# Nanobody mutations against the nuclease associated modular domain-containing protein, one trial at a time

The target is the nuclease associated modular domain-containing protein, or possibly one domain of it.

Target sequence: MRVKIVKSPDRKKKFRAILEDGRTVDFGASGYSDYTKHKNPSRMRSYVLRHGGRVPKRTIAERDPERIHKMMLDVTSSDKEDWKKSGIDGAGFWSRWYLWGHPTFEGAKKIISKKFGLSFV

Starting nanobody: QVQLVESGGGLVQPGGSLRLSCAASGFTIRLDLMSWVRQAPGEGFEWVSSIERDGEIDDGDSAKGRFTTSRDDAKNTLYLQMSNLQPEDTGVYYCATYGLGYGGPPDDSWGQGTQVTVSS

Co-folded model of the target and the binder:
Amino acid sequence: MRVKIVKSPDRKKKFRAILEDGRTVDFGASGYSDYTKHKNPSRMRSYVLRHGGRVPKRTIAERDPERIHKMMLDVTSSDKEDWKKSGIDGAGFWSRWYLWGHPTFEGAKKIISKKFGLSFV
Amino acid sequence: QVQLVESGGGLVQPGGSLRLSCAASGFTIRLDLMSWVRQAPGEGFEWVSSIERDGEIDDGDSAKGRFTTSRDDAKNTLYLQMSNLQPEDTGVYYCATYGLGYGGPPDDSWGQGTQVTVSS
């Protein structure tokens, strides 16, 4: 499936995902930071935990930024949101992966493409 | 400003007991995920236990059957009651919060730690 990311027309949201079949998803609360802005793996882990990520508790003791980043990439399930391909029409999916999956948008797109088979246009 | 201050560590013989305290200020511990984490000499950090916002306790392998985690919401204090201590339990014990509550930091904060030494 092809997807395009544009600026959201809803001023309360940062972005809009436009799915190939015409569905749209507005995501990312305006005025709040995200992983692409702060680039801080510890803050990204706090996001994952706060949004219900099913995190093995052993991994929350990690303090090395590079290891935190890598460990959280494997957290694909949430008690609060659908972060799997079945969730692509939900804001939680796009926030988790596009805003909180990588410190750069290009890196986030690569993660989404690899994990879920989506193509960005 | 978030602050976590651990206390109650010390020197104890094998089989002994200690109660660790973590006094928190600048945030409400009931509204966050709180954890005990330890670091043995020359090793990485090891998760000991956590208490969730709803009070559910989750213990690591090192804590099961020997350590009890509790929280006093009125005192804003986290506790770790340790029993049957062994030399392998020697290390610095930290409490940590993860910024899940409102008004706290956006990421994790750790105390300075308290030393626990288990030796003959």

Structures and outcomes alike are computed, not measured: every effect described here rests on how favorably a structure prediction model rates the interface.

## Trial 1: L33I + D58R

L33I + D58R is expected to be a much weaker binder than the starting design, so the start remains the best design so far. Residues are counted sequentially along each chain.

Leu33, in CDR1, packs against the target's Leu49 and Lys57. Asp58, in CDR2, sits at the edge of the contact, just within reach of Lys57. With both mutations in place, the model no longer settles on a reliable interface, so there are no new contacts to read. L33I is a mild swap between greasy side chains, while D58R turns an acid into a base beside a target lysine. Like charges repel, which may be part of the problem, but the pair was tried together and the blame can't be divided.

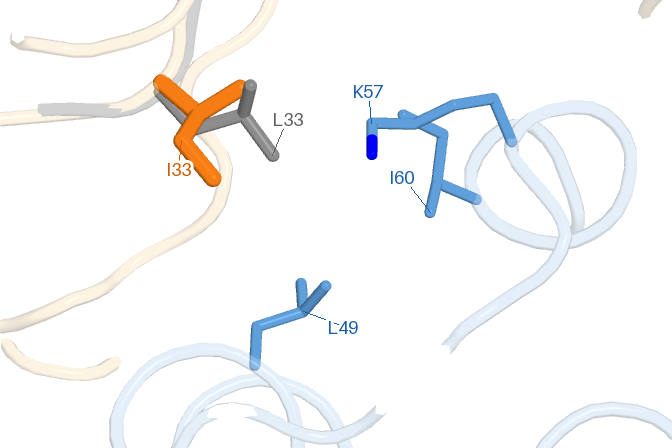
Close-up of L33I, with the old side chain in gray, the new one in orange and the target's Leu49, Lys57 and Ile60 in blue; the variant is laid onto the earlier design's pose. Each close-up shows one of several predicted models, with close polar atoms joined by dashes; the discussion ignores those that don't recur across predictions.

## Trial 2: E52D

E52D comes out level with the best design so far in the prediction, and the starting design is kept.

Glu52, in CDR2, forms a salt bridge with the target's Lys57. Aspartate carries the same negative charge on a shorter side chain, and in the model it holds no lasting contact with the target. Some neighboring contacts go too: Trp47 no longer packs on the target's Arg58, and Asp107 no longer packs on Ser42. Arg53 also stops crowding the target's Lys80, a pairing of like charges that is no loss. One inference for the unchanged result is that a negative charge near Lys57 still helps without a formed salt bridge.

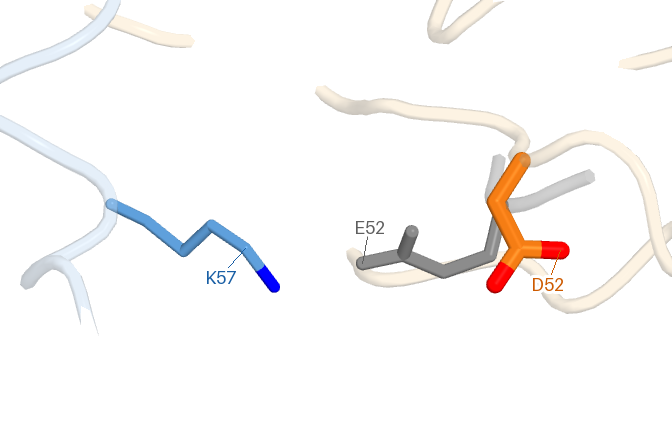
Close-up of E52D beside the target's Lys57.

## Trial 3: L100V

L100V is inferior by the score to the best design so far, by a clear but not drastic margin. The starting design stays in place.

Leu100 is in CDR3 and packs on three target residues: Ser46, Leu49 and Arg50. Valine is also hydrophobic but smaller. It keeps Leu49 and Arg50 and loses Ser46, and nearby Pro106 loses its packing on the target's Arg43. The likely reason is size: the shorter side chain fills less of the space that leucine occupied.

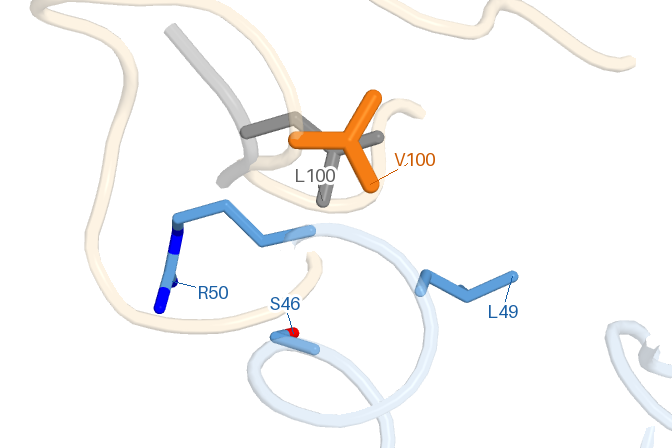
Close-up of L100V with the target's Ser46, Leu49 and Arg50.

## Trial 4: P106G

P106G is a better predicted binder than the starting design, and it becomes the best design so far.

Pro106, late in CDR3, packs on the target's Arg43. Glycine has no side chain to pack with, so that contact goes. In its place, the backbone at Gly106 hydrogen-bonds to the target's Ser46, and the neighboring Asp107 gains a hydrogen bond to Ser42. Proline is rigid and glycine is flexible, so the loop may now adapt more easily to this polar stretch of the target. That is an inference; the contacts show only that one packing interaction is exchanged for two hydrogen bonds.

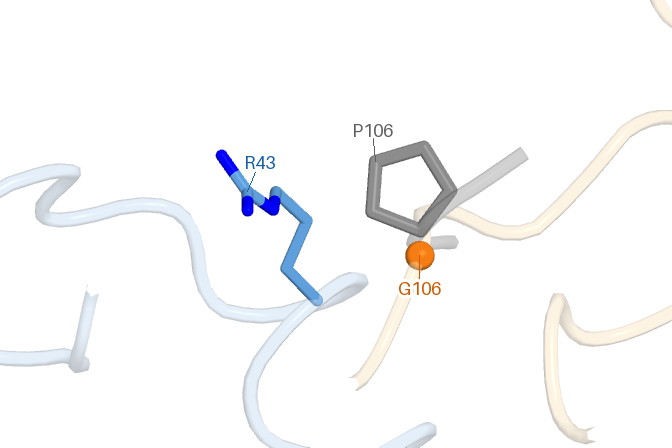
Close-up of P106G near the target's Arg43.

## Trial 5: S50I + D108H

S50I + D108H is computed to be strongly unfavorable against the best design so far, which still carries P106G alone.

Ser50, in CDR2, only grazes the target's Lys57 and Ile60. Asp108, in CDR3, does more: it hydrogen-bonds to the target's Ser42 and forms a salt bridge with Arg45. The double mutant has no interface the model trusts. Histidine can't supply the negative charge that Arg45 pairs with, which probably hurts. Isoleucine is also much bulkier than serine, though, and the trial doesn't separate the two effects.

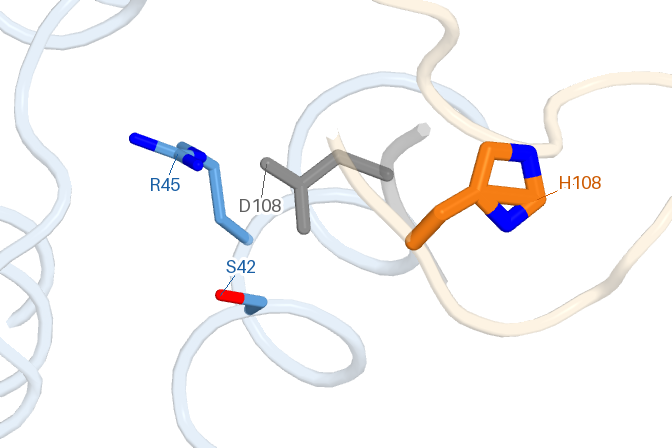
Close-up of D108H with the target's Ser42 and Arg45.

## Trial 6: Y102K

Y102K falls behind the best design so far in the prediction, by a plain margin, and is not carried forward.

Tyr102 is in CDR3, and its recorded link to the target is a hydrogen bond from its backbone, not its ring, to the target's Arg50. With lysine there, that bond disappears and nothing lasting replaces it. A plausible reason is charge: lysine brings a positive group towards an arginine, and the two should repel. The lesson is that a side chain can matter even where the backbone makes the contact.

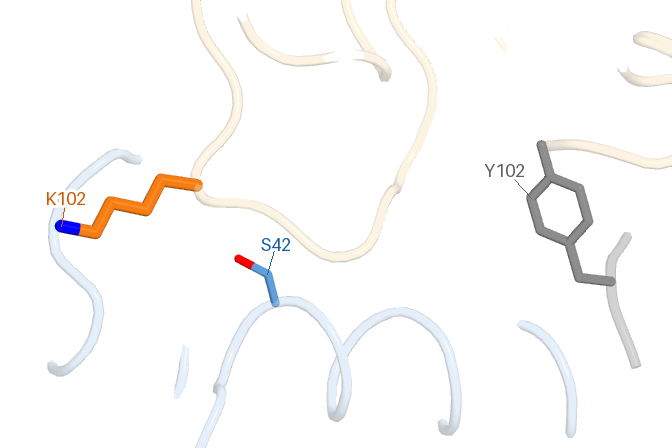
Close-up of Y102K with the target's Ser42, the old binder laid onto the new pose.

## Trial 7: D58G

D58G is expected to be a far weaker binder than the best design so far, which stays as it was.

In the current best model, Asp58 in CDR2 forms a salt bridge with the target's Lys57, a firmer contact than it had in the starting design. Glycine removes the whole side chain and its charge, and the model loses confidence in the interface. This time the mutation stands alone, so the drop belongs to position 58. The simplest inference is that an acid is wanted opposite the lysine.

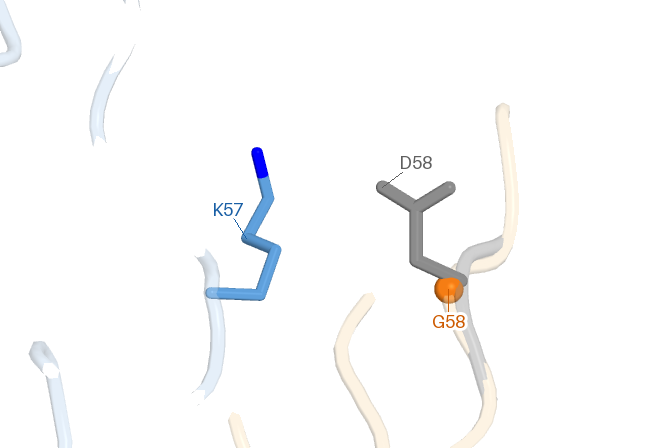
Close-up of D58G near the target's Lys57, the variant laid onto the earlier design's pose.

## Trial 8: Y98F

Y98F comes out far behind in the prediction, and the P106G design remains the best design so far.

Tyr98, in CDR3, makes several contacts at once. Its backbone hydrogen-bonds to the target's Ser46, its side chain packs on Leu49 and Ile60, and that same side chain hydrogen-bonds to the backbone of Ile60. Phenylalanine is tyrosine without the hydroxyl. It keeps the packing and the backbone bond to Ser46, and loses only the side-chain bond to Ile60. The large penalty therefore probably traces to that one hydroxyl, left without a replacement in a mostly greasy pocket.

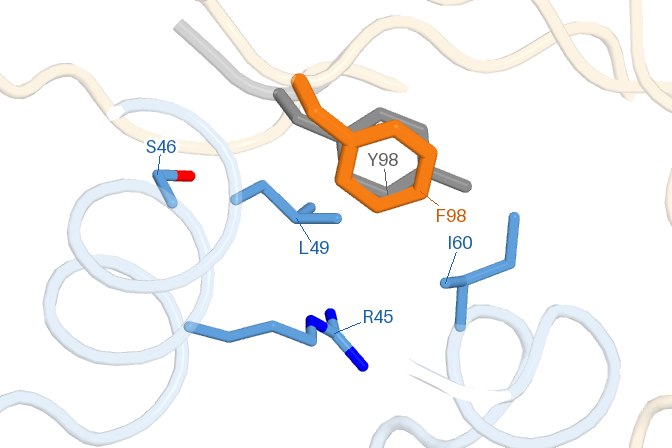
Close-up of Y98F with the target's Arg45, Ser46, Leu49 and Ile60.

## Trial 9: L33K + L100Y

L33K + L100Y is far inferior by the score, and the best design so far is unchanged.

Leu33 packs on the target's Leu49, and Leu100 packs on Ser46, Leu49 and Arg50, so both leucines meet at the same target leucine. The model finds no dependable interface for the double mutant. Lysine puts a charge where the target offers a hydrophobic surface, and tyrosine is considerably larger than leucine. Either could be at fault, and the trial can't say which.

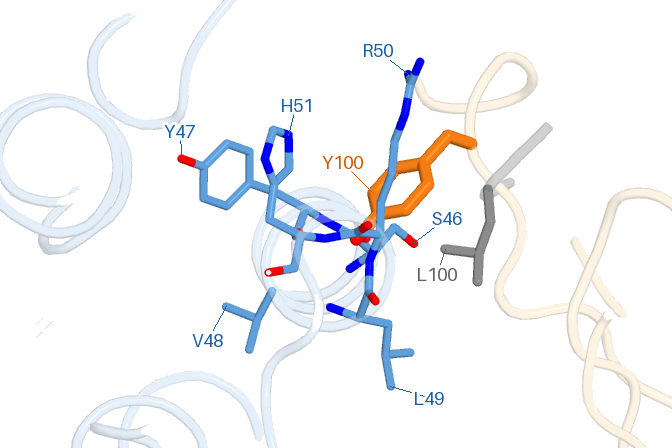
Close-up of L100Y with the target's Ser46 to His51, the variant laid onto the earlier design's pose.

## Trial 10: D107L

D107L is a much poorer predicted binder than the best design so far, and it is dropped.

Asp107, near the end of CDR3, hydrogen-bonds to the target's Asn40 and Ser42 and packs on Arg43. Leucine still packs on Arg43, but both hydrogen bonds are gone. A likely reason is that leucine has neither a charge nor a polar group to offer this polar, basic patch.

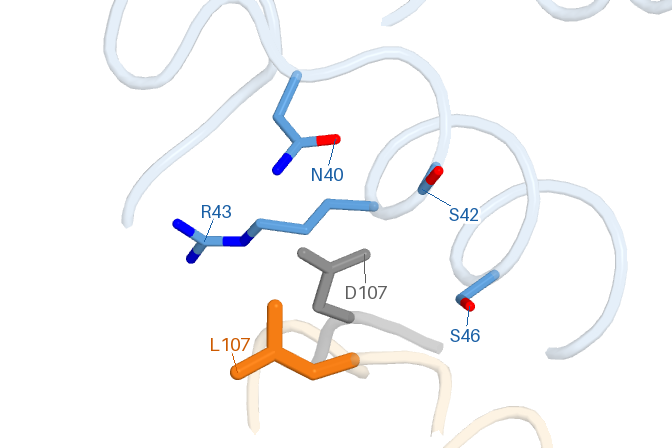
Close-up of D107L with the target's Asn40, Ser42, Arg43 and Ser46.

## Trial 11: L100P + P105F

L100P + P105F is computed to be highly unfavorable, leaving the best design so far in place.

Both positions are in CDR3. Leu100 has the packing already described, and Pro105 packs on the target's Ser46, Tyr47 and Trp100. After the change, neither residue has a contact the model is sure of. Proline is rigid and lacks leucine's long side chain, while phenylalanine is much larger than the proline it replaces. Either change could upset the loop, and again the two aren't separated.

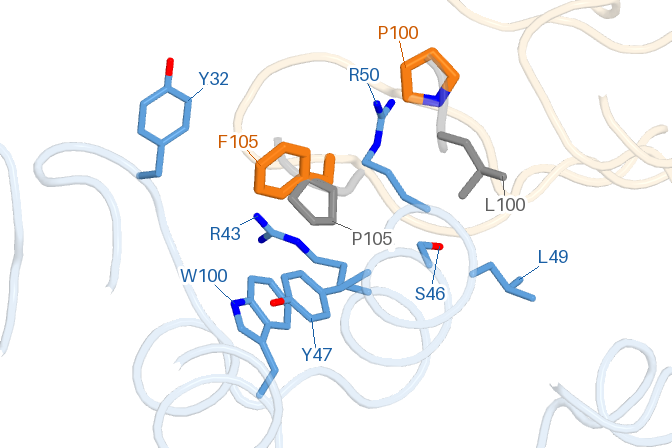
Close-up of L100P and P105F with the target's Tyr32, Arg43, Ser46, Tyr47, Leu49, Arg50 and Trp100.

## Trial 12: S50D

S50D is expected to bind far more weakly than the best design so far, which carries on unchanged.

Ser50 barely reaches the target's Lys57 and Ile60. An aspartate near a lysine might look promising on charge alone, yet the model can no longer place the interface with any certainty. The old contacts are too slight to explain so large a drop. One possibility is that the spot has little room for anything bigger than serine.

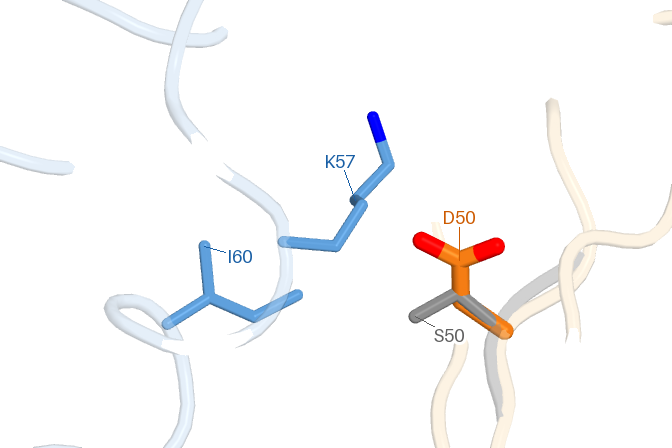
Close-up of S50D near the target's Lys57 and Ile60, the variant laid onto the earlier design's pose.

## Trial 13: Y98H

Y98H ends up far behind the best design so far in the prediction, and the tyrosine is kept.

Tyr98 has the same contacts as before: Ser46 through its backbone, Leu49 and Ile60 through packing, and the backbone of Ile60 through its side chain. Histidine is aromatic and polar, but smaller and differently shaped, and the predicted interface is no longer reliable. It probably can't fill the space and reach the Ile60 backbone in the way tyrosine does.

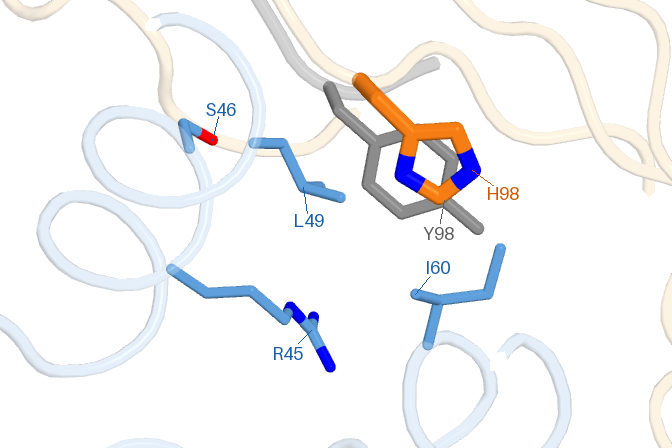
Close-up of Y98H with the target's Arg45, Ser46, Leu49 and Ile60, the variant laid onto the earlier design's pose.

## Trial 14: S50V + Y98K

S50V + Y98K is a far poorer predicted binder, so the best design so far still stands.

Ser50 has only its faint touch on the target's Lys57 and Ile60, while Tyr98 has its full set of contacts. The model shows no trustworthy interface for the pair. Lysine loses the aromatic ring and puts a positive charge against Leu49 and Ile60, a plausible cause. Valine's extra bulk at position 50 may contribute as well.

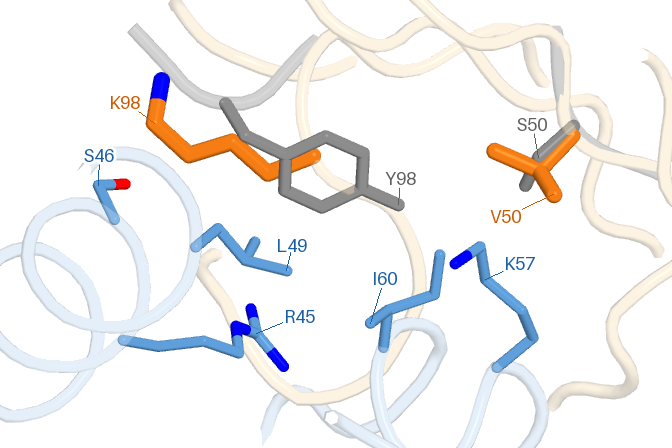
Close-up of S50V and Y98K with the target's Arg45, Ser46, Leu49, Lys57 and Ile60, the variant laid onto the earlier design's pose.

## Trial 15: D58L

D58L is strongly unfavorable by computation, and Asp58 stays in the best design so far.

Asp58 forms its salt bridge with the target's Lys57. Leucine has size but no charge, and the interface again can't be placed with confidence. Bulk alone evidently doesn't substitute for the acid in the model, which fits the idea that negative charge is what counts here.

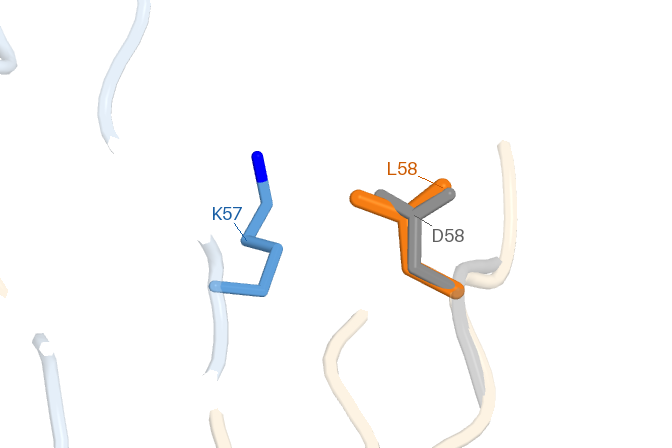
Close-up of D58L near the target's Lys57, the variant laid onto the earlier design's pose.

## Trial 16: S35A + D107Y

S35A + D107Y is superior by the score to the P106G design, by a plain margin, and becomes the best design so far.

Ser35, in CDR1, hardly meets the target's Ile60, and Ala35 is no different. At position 107, tyrosine gives up aspartate's hydrogen bonds to Asn40 and Ser42 but still packs on Arg43. Two other contacts vanish: the salt bridge from Asp58 to Lys57 and the backbone bond from Gly106 to Ser46. On a simple count, the design should look worse, so the contacts don't explain the gain. A tentative reason is that an aromatic ring is a good partner for arginine, but S35A came along too and may share the credit.

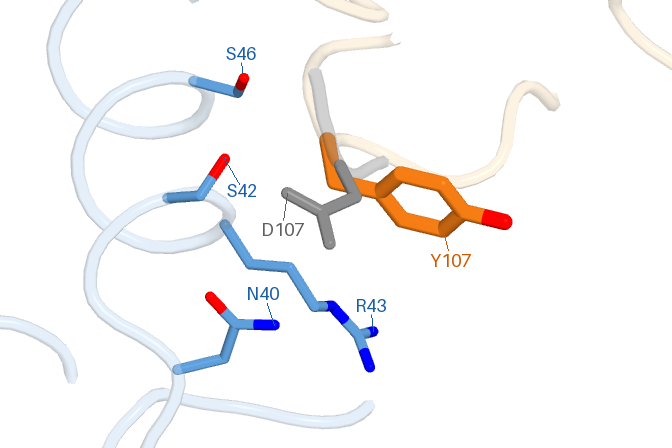
Close-up of D107Y with the target's Asn40, Ser42, Arg43 and Ser46.

## Trial 17: E52Q

E52Q is expected to be a weaker binder than the best design so far, by a plain margin, and is not kept.

Glu52 forms a salt bridge with the target's Lys57. Glutamine is nearly the same size but neutral. It holds no steady contact, and Trp47 loses its packing on the target's Arg58. E52D lost those same contacts without a penalty, so the contacts alone don't account for the difference. Charge might: aspartate keeps it, glutamine doesn't.

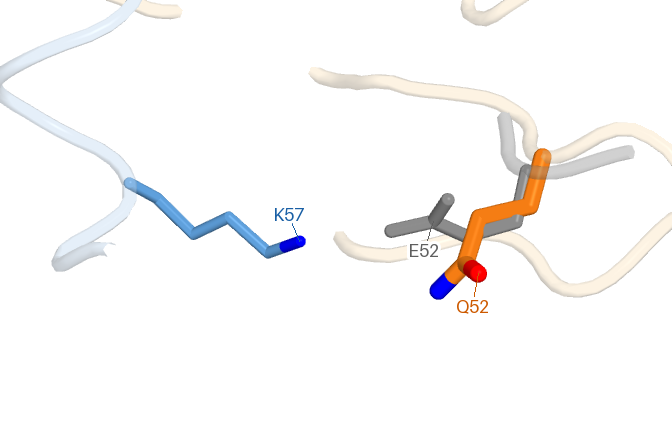
Close-up of E52Q beside the target's Lys57.

## The final design

The overall best is the design from trial 16, which carries S35A + P106G + D107Y. It is predicted to be a far better binder than the starting nanobody, with a confidently modeled interface.

Final nanobody: QVQLVESGGGLVQPGGSLRLSCAASGFTIRLDLMAWVRQAPGEGFEWVSSIERDGEIDDGDSAKGRFTTSRDDAKNTLYLQMSNLQPEDTGVYYCATYGLGYGGPGYDSWGQGTQVTVSS

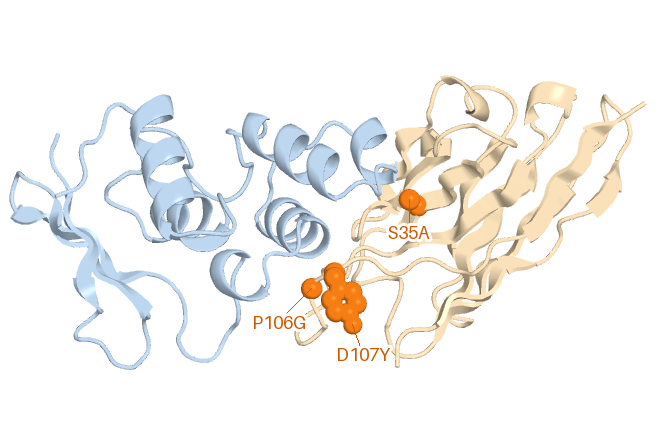
The whole final complex, with the target in pale blue, the binder in pale orange and the side chains that differ from the start as orange spheres.

## What this target wants from a binder

The target presents a basic surface with a greasy patch around Leu49 and Ile60, and the predictions favor a binder that answers both.

For the greasy patch, they favor tyrosine at 98: phenylalanine and histidine each fail badly alone, so both the ring and the hydroxyl seem to matter. Leucine suits position 100, where valine is already worse. Tyrosine and proline there also did badly, but only alongside other mutations. Leucine at 33 looks sensible, though no change there was tested alone.

For the basic residues, the predictions favor acids. Position 58 tolerates neither glycine nor leucine, although its salt bridge to Lys57 is absent from the final model, so the charge may matter more than that one contact. Position 52 accepts glutamate or aspartate, but glutamine costs something. Asp108 faces Arg45 and is best left alone, with the caveat that it was only changed together with Ser50.

Late in CDR3, glycine at 106 is favored over proline. At 107, a residue that can partner Arg43 seems best: tyrosine is in the final design, aspartate is workable and leucine is poor. How much of tyrosine's gain belongs to S35A remains open.

The things to avoid are added positive charge, as with lysine at 102, and replacements for the small serine at 50, where even aspartate alone is heavily penalized.